Nanobody design against a helix-turn-helix transcriptional regulator

The target, a helix-turn-helix transcriptional regulator from Actinomycetes: MTIEPASGRHLVGILLAAYGLTAREREICLEVMTGHSTAAIADRLSISPHTVQDHLKAAFTKVGVRSRGELVATLRPDDPTAKP

The starting nanobody binder, numbered sequentially along the chain: DVQLVESGGGLVQAGGSLRLSCAASGFTISNYVMYWGRQAPGKGREWVSGINPNGDNTAYASSVKGRFTISRDNAKNTLYLQMNNLKPEDTALYYCVKAPFSRYDPDSRDRFKRYWGQGTQVTVSS

Modelled complex:
């Protein structure tokens, strides 16, 4: 599945970098944003699912969220102001 | 109520400088990633620069890196964008954005929402 259009990906990239994530943490967060499971991410990146979870835990701490759902909501690129 | 008010835009010749300000109210910016976006006529929104709550991690779009500097004054609840060596392609409506997360804000029901200011126009003439 392709990643969101350039404007949305640019926003997520800026947000992830501003949170101080490492390059690997950012990569894994982008995979989460596209909807991939931990196992799928591990396969795509040729690392163990445990390693993916470790990176996600570090990313959660840096972003200040407690779950994948909160992470996605925090980084969602498509509705920056939700104004009618 | 969250409110973001941008100022400091204007007309400037290419090569010139402007400093944008964003006064925030209704929330404490020190709890949030803040960023600047821009929208040129006929184009989609472009994210320009972001800064973490403490101010020690910053990020820039490649088109502005080295020319723009984001900063924050958490005591004044204000976000800044110093823009140097401006180019005609920097012409856009610039708006500051509250990122959708707060770990420390008791008004957390809106913590997953982004808020935009009305924006301040920057016009760079050749």
């Amino acid at each position: 599945m392709t990643i969101e259009p350039a404007s949305g990906r640019h926003l997520v990239g800026i947000l992830l970098a501003a949170y101080g994530l490492t390059a690997r943490e950012r990569e894994i967060c982008l995979e989460v944003m596209t909807g991939h499971s931990t196992a799928a991410i591990a396969d795509r990146l040729s690392i163990s699912p445990h390693t993916v979870q470790d990176h996600l835990k570090a990313a959660f701490t840096k972003v200040g969220v407690r779950s994948r759902g909160e992470l996605v909501a925090t980084l969602r690129p498509d509705d920056p102001t939700a104004k009618p | 109520d969250v409110q973001l008010v941008e100022s400091g835009g204007g007309l400037v010749q290419a090569g010139g400088s402007l400093r944008l300000s964003c006064a925030a109210s209704g929330f404490t910016i020190s709890n949030y990633v803040m960023y600047w976006g821009r929208q040129a006529p006929g184009k989609g929104r472009e994210w320009v620069s972001g800064i973490n709550p403490n101010g020690d991690n910053t990020a820039y779009a490649s088109s502005v890196k080295g020319r723009f500097t984001i900063s924050r004054d958490n005591a004044k609840n204000t976000l800044y964008l110093q823009m140097n060596n401006l180019k005609p392609e920097d012409t856009a409506l610039y708006y500051c954005v509250k990122a959708p997360f707060s770990r420390y804000d008791p008004d957390s029901r809106d913590r997953f929402k982004r808020y935009w200011g009305q924006g301040t126009q920057v016009t760079v003439s050749s």

All structures and changes in binding described here are computed predictions, not laboratory measurements.

Trial 1. Q: With the starting binder as the reference, what does Val33→Trp + Arg114→Leu do? A: The pair is computed to be unfavorable and is dropped. It adds bulk in CDR1 and removes a positive charge in CDR3, but neither design can be placed reliably on the target, so no contact explains the difference.

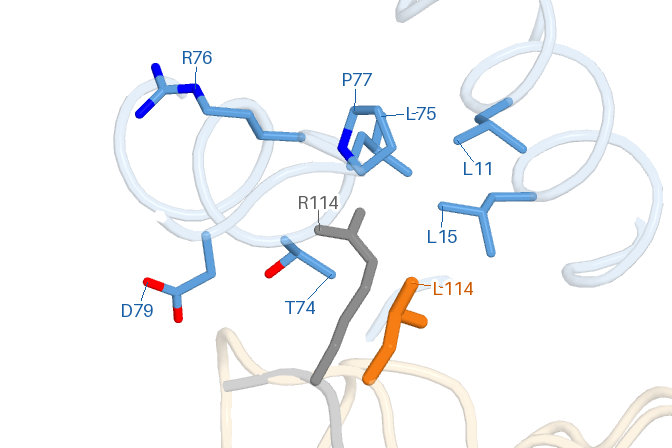
Arg114→Leu, with the old side chain in gray, the new in orange, and target residues including Leu15, Thr74 and Pro77 in blue. These views use one predicted model apiece and draw its polar contacts as dashes; the description keeps to bonds found in a majority of the models.

Trial 2. Q: How does Tyr35→Ile + Asn52→Gly, in CDR1 and CDR2, fare? A: It is predicted to stabilize the complex and becomes the reference. The binder now has a defined position, with Ile35 against target Leu15 and Gly52 grazing target Ala18. Smaller residues may let it settle onto this nonpolar helix surface, though the trial cannot divide the credit between them.

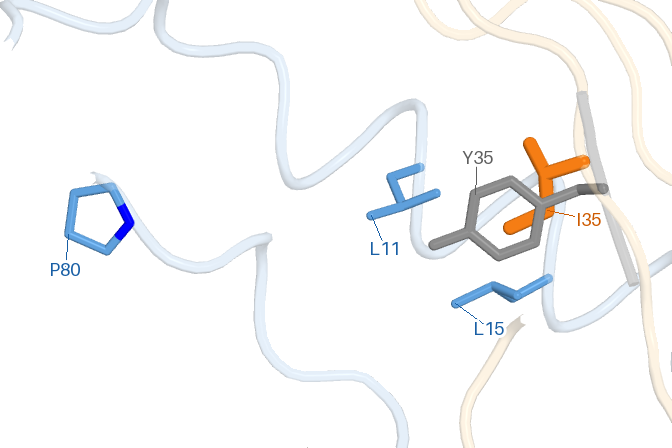
Tyr35→Ile with target Leu11, Leu15 and Pro80.

Trial 3. Q: What follows from Gly52→Asn + Asn57→Glu + Tyr104→Ser? A: The set is predicted to destabilize the complex, so the reference stands. In CDR2, position 52 loses its light touch on target Ala18, and position 57 leaves target Ala18 and Gly20. Binder Tyr95 also parts from target Pro84. Position 104 in CDR3 has no steady contact either way, which makes CDR2 the likelier cause.

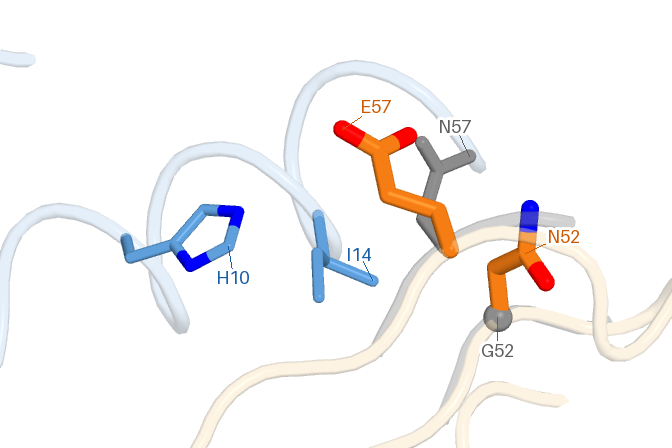
Asn57→Glu and Gly52→Asn with target His10 and Ile14, the old binder overlaid on the new pose.

Trial 4. Q: What is the effect of Ile29→Phe in CDR1? A: It is computed to be favorable and is carried forward. Neither side chain steadily touches the target, and binder Tyr95 loses contact with target Pro84, so the contacts do not explain the gain. An effect on the loop's own shape is one possibility.

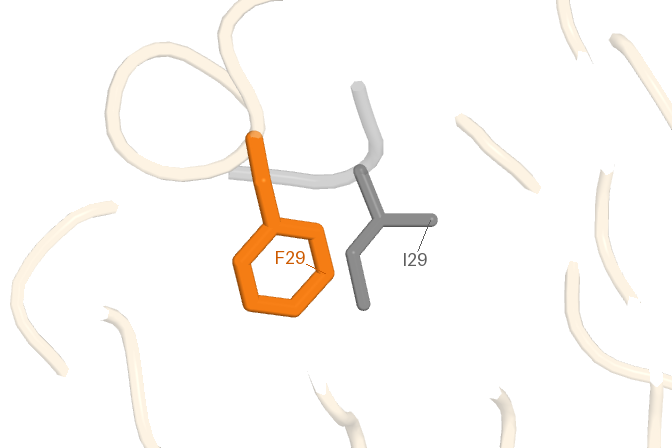
Ile29→Phe, with no target residue near enough to draw.

Trial 5. Q: How does Ile51→Ala + Phe101→Leu + Arg114→Tyr compare with the reference? A: It is computed to be unfavorable and is set aside. In CDR3, Phe101 has a backbone hydrogen bond to target Tyr19 and lies against target Val63, Val65 and Thr74; Leu101 keeps none of this. Tyr114 trades arginine's salt bridge to target Asp78 and backbone contact at Arg76 for contacts with target Leu15, Thr74 and Pro77. Position 51 still brushes target Ala18. The binder also shifts, and its Trp116 leaves target Pro84, so no single cause stands out.

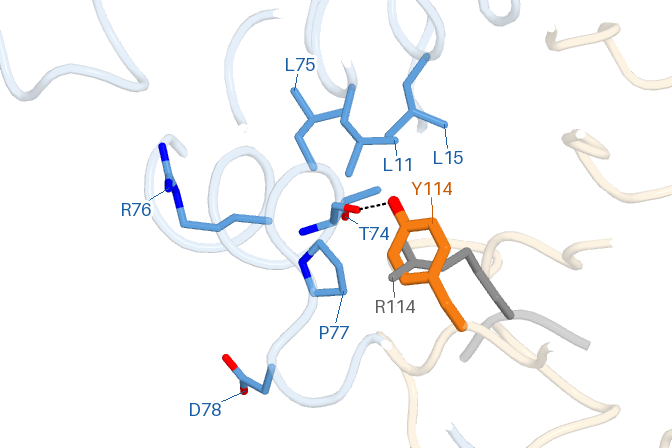
Arg114→Tyr with target residues including Leu15, Thr74, Arg76, Pro77 and Asp78.

Trial 6. Q: What happens with Asn57→Gln in CDR2? A: It is predicted to destabilize the complex greatly, and Asn57 stays. Asparagine rests against target Ala18 and Gly20, whereas glutamine retains only Gly20. Both carry an amide, so the extra methylene probably spoils a close fit at the end of the target helix.

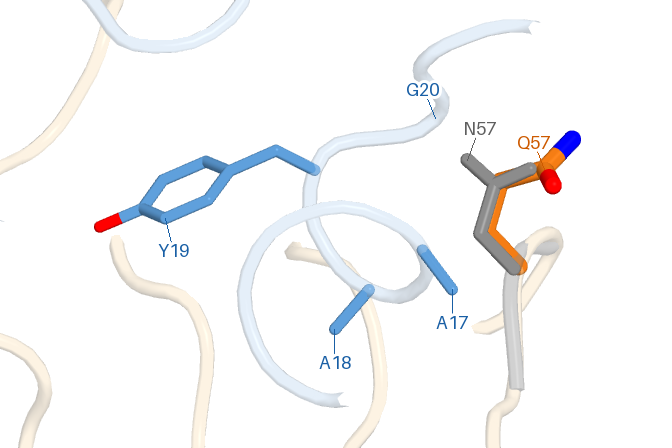
Asn57→Gln with target Ala17, Ala18, Tyr19 and Gly20.

Trial 7. Q: What does Ile51→Tyr + Gly52→Arg + Phe112→Trp do? A: The combination is computed to be strongly unfavorable and is dropped. In the reference, binder Ile51 and Gly52 skim target Ala18, while Phe112 in CDR3 sits against target Glu70 and Ala73. The variant has no reliable placement. All three residues grow, so crowding is plausible, but none can be blamed individually.

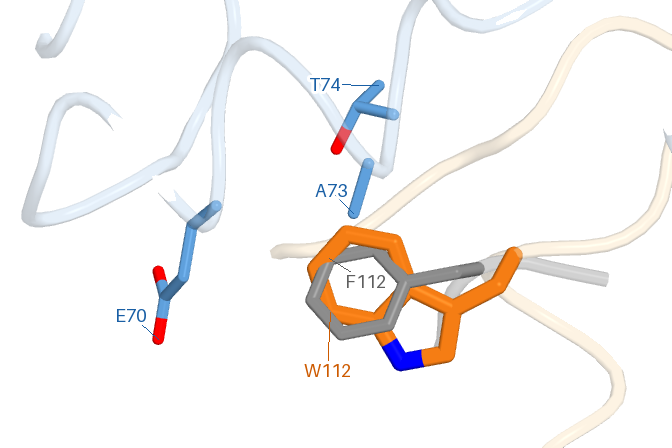
Phe112→Trp with target Glu70, Ala73 and Thr74.

Trial 8. Q: How does Asn57→Ser + Arg114→Tyr fare? A: The pair is predicted to destabilize the complex, leaving the reference unchanged. The shorter Ser57 reaches target Ala18 but no longer Gly20. Tyr114 again meets target Leu15 and Pro77 and hydrogen-bonds to the Thr74 backbone, giving up arginine's links to target Arg76 and Asp78. The new contacts apparently fail to offset the losses at one or both sites.

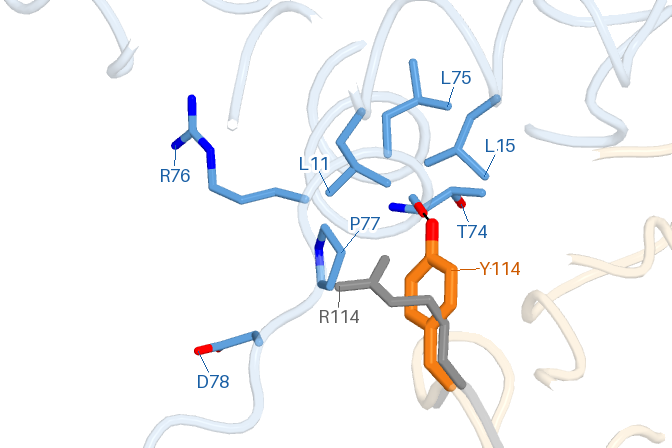
Arg114→Tyr amid target Leu11, Leu15 and Thr74 through Asp78.

Trial 9. Q: What comes of Pro53→Tyr + Phe101→Asn + Arg111→Glu? A: The set is predicted to stabilize the complex and becomes the reference. In CDR2, Pro53 only grazes target Ala18, but Tyr53 lies against target Tyr19 and hydrogen-bonds to the backbone of Lys62 and Val63. In CDR3, Asn101 merely skims target Val63 and Gly64, and Glu111 gives up both a salt bridge to target Glu70 and a like-charge approach to Arg66. Binder Ser102 gains hydrogen bonds to target Gly64 and Glu70, and binder Trp47 meets target Ser7. The gains seem to outweigh the loss of Phe101's packing, though the credit belongs to the set.

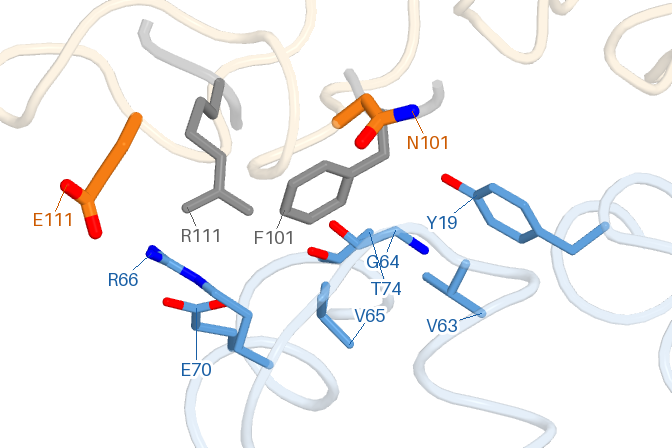
Phe101→Asn and Arg111→Glu with target residues including Tyr19, Val63, Gly64, Arg66 and Glu70.

Trial 10. Q: What is the effect of Ala99→Ile in CDR3? A: The substitution is computed to be favorable and joins the reference. Alanine only just reaches target Leu15 and Tyr19, whereas isoleucine nestles against Leu15. Better burial of that leucine probably explains the gain. Binder Arg114 also gains packing against target Arg76, although binder Val33 loses target Ala18 and binder Pro100 loses target Tyr19 and Thr74.

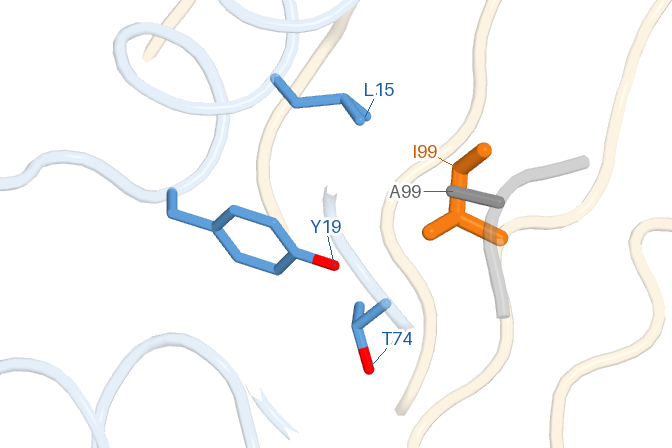
Ala99→Ile with target Leu15, Tyr19 and Thr74.

Trial 11. Q: What does Asn57→Glu do on its own? A: It is computed to be unfavorable and is not kept. Glutamate still touches target Ala18 and Gly20, but binder Arg45 loses its packing against target Pro80, and binder Tyr53 its hydrogen bond to target Val63. As with glutamine, extra length may disturb the fit; the part played by charge is unclear.

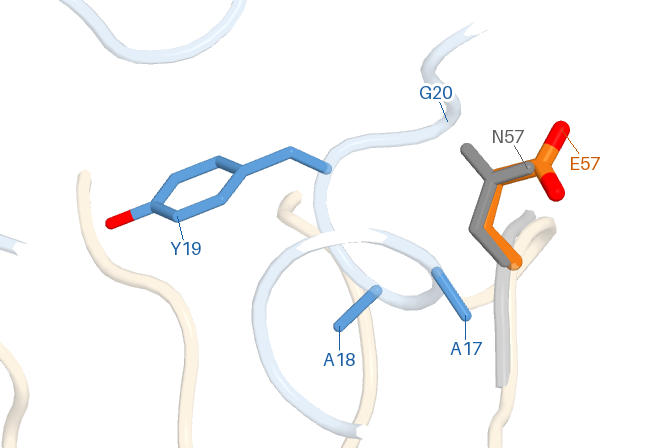
Asn57→Glu with target Ala17 through Gly20.

Trial 12. Q: How does Tyr53→Phe in CDR2 compare? A: It is computed to be about neutral, and the reference keeps tyrosine. The ring still rests on target Tyr19, but the hydrogen bonds to target Lys62 and Val63 go with the hydroxyl. Binder Ser102 also loses its backbone pairing with target Gly64. This suggests that the ring matters more here than the hydroxyl.

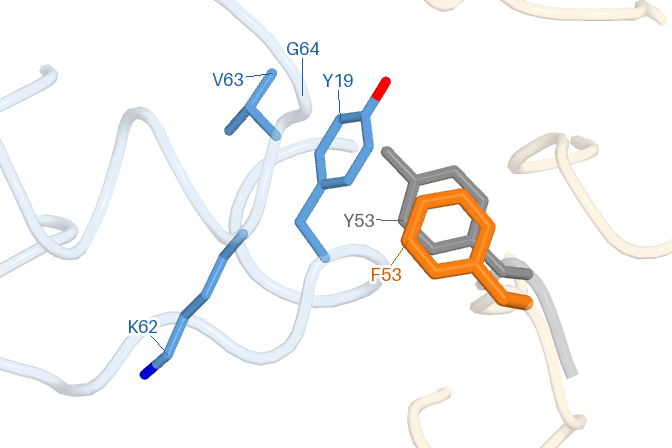
Tyr53→Phe with target Tyr19, Lys62, Val63 and Gly64.

Trial 13. Q: What happens with Arg114→Phe in CDR3? A: It is predicted to destabilize the complex severely, so arginine stays. In this reference, Arg114 hydrogen-bonds to the backbone of target Thr74 and Arg76, despite the latter's like charge. Phenylalanine touches target Thr74 and Pro77, but its ring cannot make such bonds. Framework Arg45 and Trp47 also lose contacts along target Asp78 to Pro80. A long hydrogen-bond donor seems to help hold this target loop against the binder.

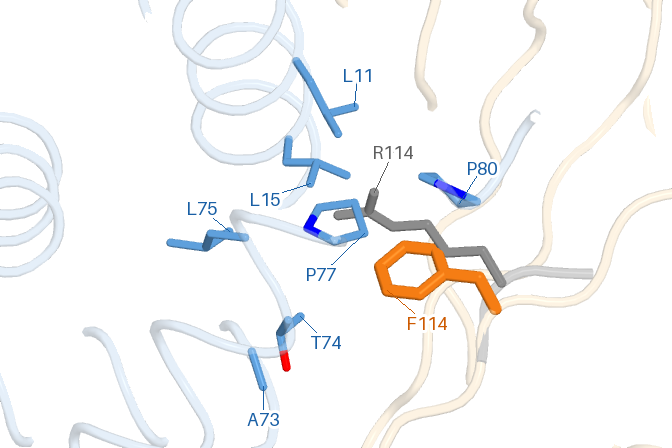
Arg114→Phe with target residues including Leu15, Thr74, Pro77 and Pro80.

Trial 14. Q: What does Gly52→Arg do on its own? A: It is computed to be strongly unfavorable and is dropped. Gly52 makes a backbone-to-backbone hydrogen bond with target Ala18, while arginine engages target Tyr19 instead. Binder Ala59 and Phe112 gain contacts, but Ser102 and Arg103 lose their backbone pairing with target Gly64, and Trp116 leaves target Pro84. A side chain here probably blocks the close approach that glycine allows, which also fits the asparagine results.

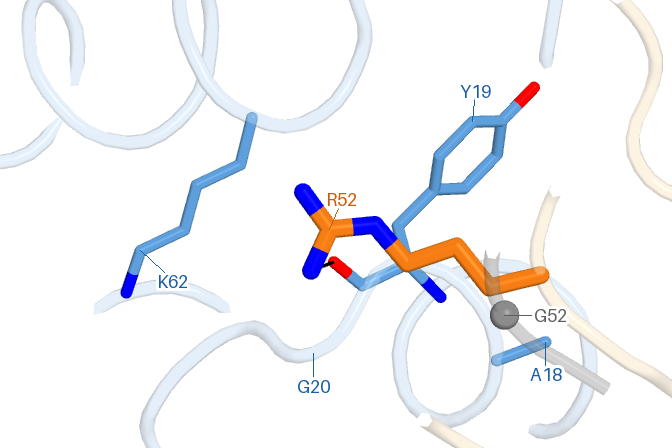
Gly52→Arg with target Ala18, Tyr19, Gly20 and Lys62.

Trial 15. Q: How does Ile99→Met + Ser102→Tyr in CDR3 fare? A: Predicted stability is about unchanged, and the reference stands. Met99 keeps target Leu15 and adds Thr74. Tyr102 retains the backbone pairing with target Gly64 but exchanges serine's other hydrogen bonds for packing against target Val65 and Glu70. Elsewhere, binder Arg103 gains a hydrogen bond while Arg45 and Phe112 lose contacts. Both substitutions may be tolerated, or their effects may cancel.

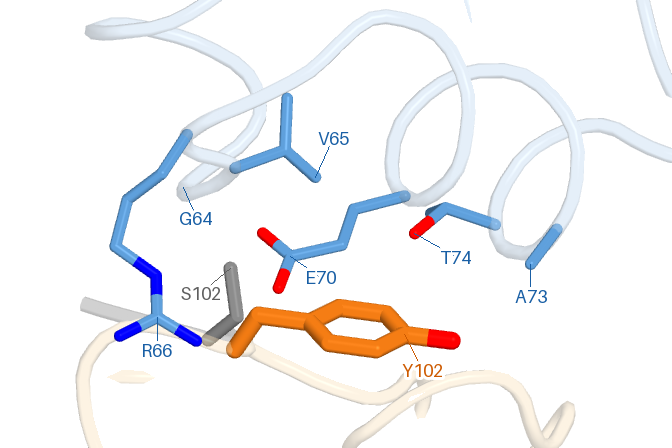
Ser102→Tyr with target residues including Gly64, Val65 and Glu70.

Trial 16. Q: What follows from Ile99→Asp + Arg103→Tyr in CDR3? A: The pair is predicted to destabilize the complex greatly and is set aside. In the reference, Ile99 covers target Leu15, and Arg103 hydrogen-bonds to the backbone of target Thr61 and Gly64. The variant cannot be placed with confidence. Burying a carboxylate against leucine would be costly, making Asp99 a plausible cause, although Tyr103 may contribute.

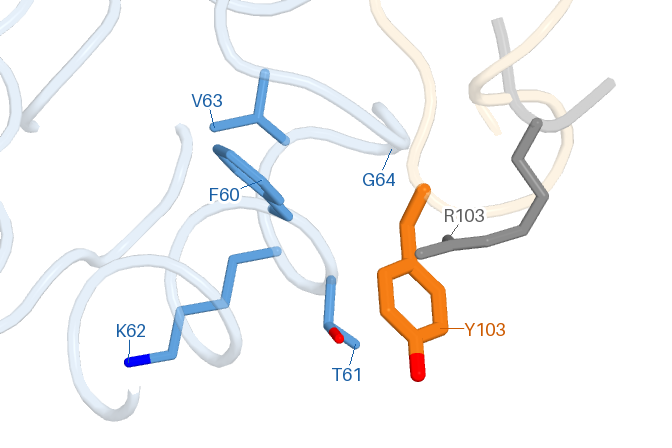
Arg103→Tyr with target Phe60 through Gly64, the variant overlaid on the earlier design's pose.

Trial 17. Q: What is the effect of Arg103→Thr? A: It is computed to be roughly neutral, and the reference keeps arginine. Threonine preserves the backbone pairing with target Gly64 but loses the bond to target Thr61. Binder Ser102 trades its side-chain hydrogen bonds for contact with target Val65. The backbone at position 103 thus appears to matter more than arginine's reach or charge.

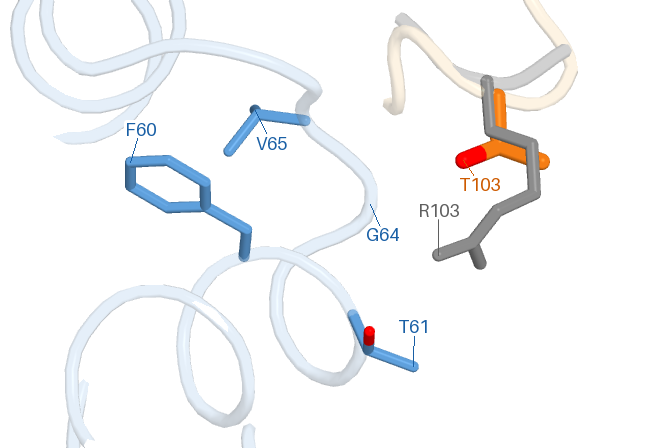
Arg103→Thr with target Phe60, Thr61, Gly64 and Val65.

The best design overall is the reference from trial 10, carrying Ile29→Phe + Tyr35→Ile + Asn52→Gly + Pro53→Tyr + Ala99→Ile + Phe101→Asn + Arg111→Glu. It is computed to be far more favorable than the start, and its interface is predicted with confidence.

Its sequence: DVQLVESGGGLVQAGGSLRLSCAASGFTFSNYVMIWGRQAPGKGREWVSGIGYNGDNTAYASSVKGRFTISRDNAKNTLYLQMNNLKPEDTALYYCVKIPNSRYDPDSRDEFKRYWGQGTQVTVSS

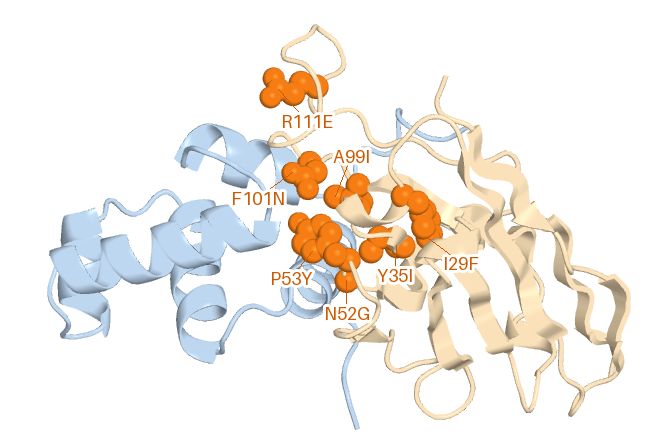
The whole final complex, with the target in pale blue, the binder in pale orange, and side chains that differ from the start as orange spheres.

Along the target helix bearing Leu15, Ala18 and Tyr19, the predictions favor a close, largely nonpolar fit: aliphatic side chains such as isoleucine at binder positions 35 and 99, glycine at 52, an aromatic ring at 53 and asparagine at 57. They also favor binder Phe29, for reasons the contacts do not reveal.

At the target's loops, the predictions favor hydrogen bonds to exposed backbone. Binder positions 102 and 103 pair with target Gly64 through their own backbones and appear to allow some side-chain variety. Position 114 does best with arginine, which engages target Thr74 and Arg76. In the modelled complex, binder Phe112 also covers target Glu70 and Ala73, and binder Arg45 and Asp107 form salt bridges with target Asp78 and Arg66 respectively, though no trial isolates these contributions.

The predictions argue against bulk at binder position 52, a longer side chain at 57 and a hydrophobic or aromatic replacement at 114. On the weaker evidence of combined substitutions, they also discourage a negative charge at 99.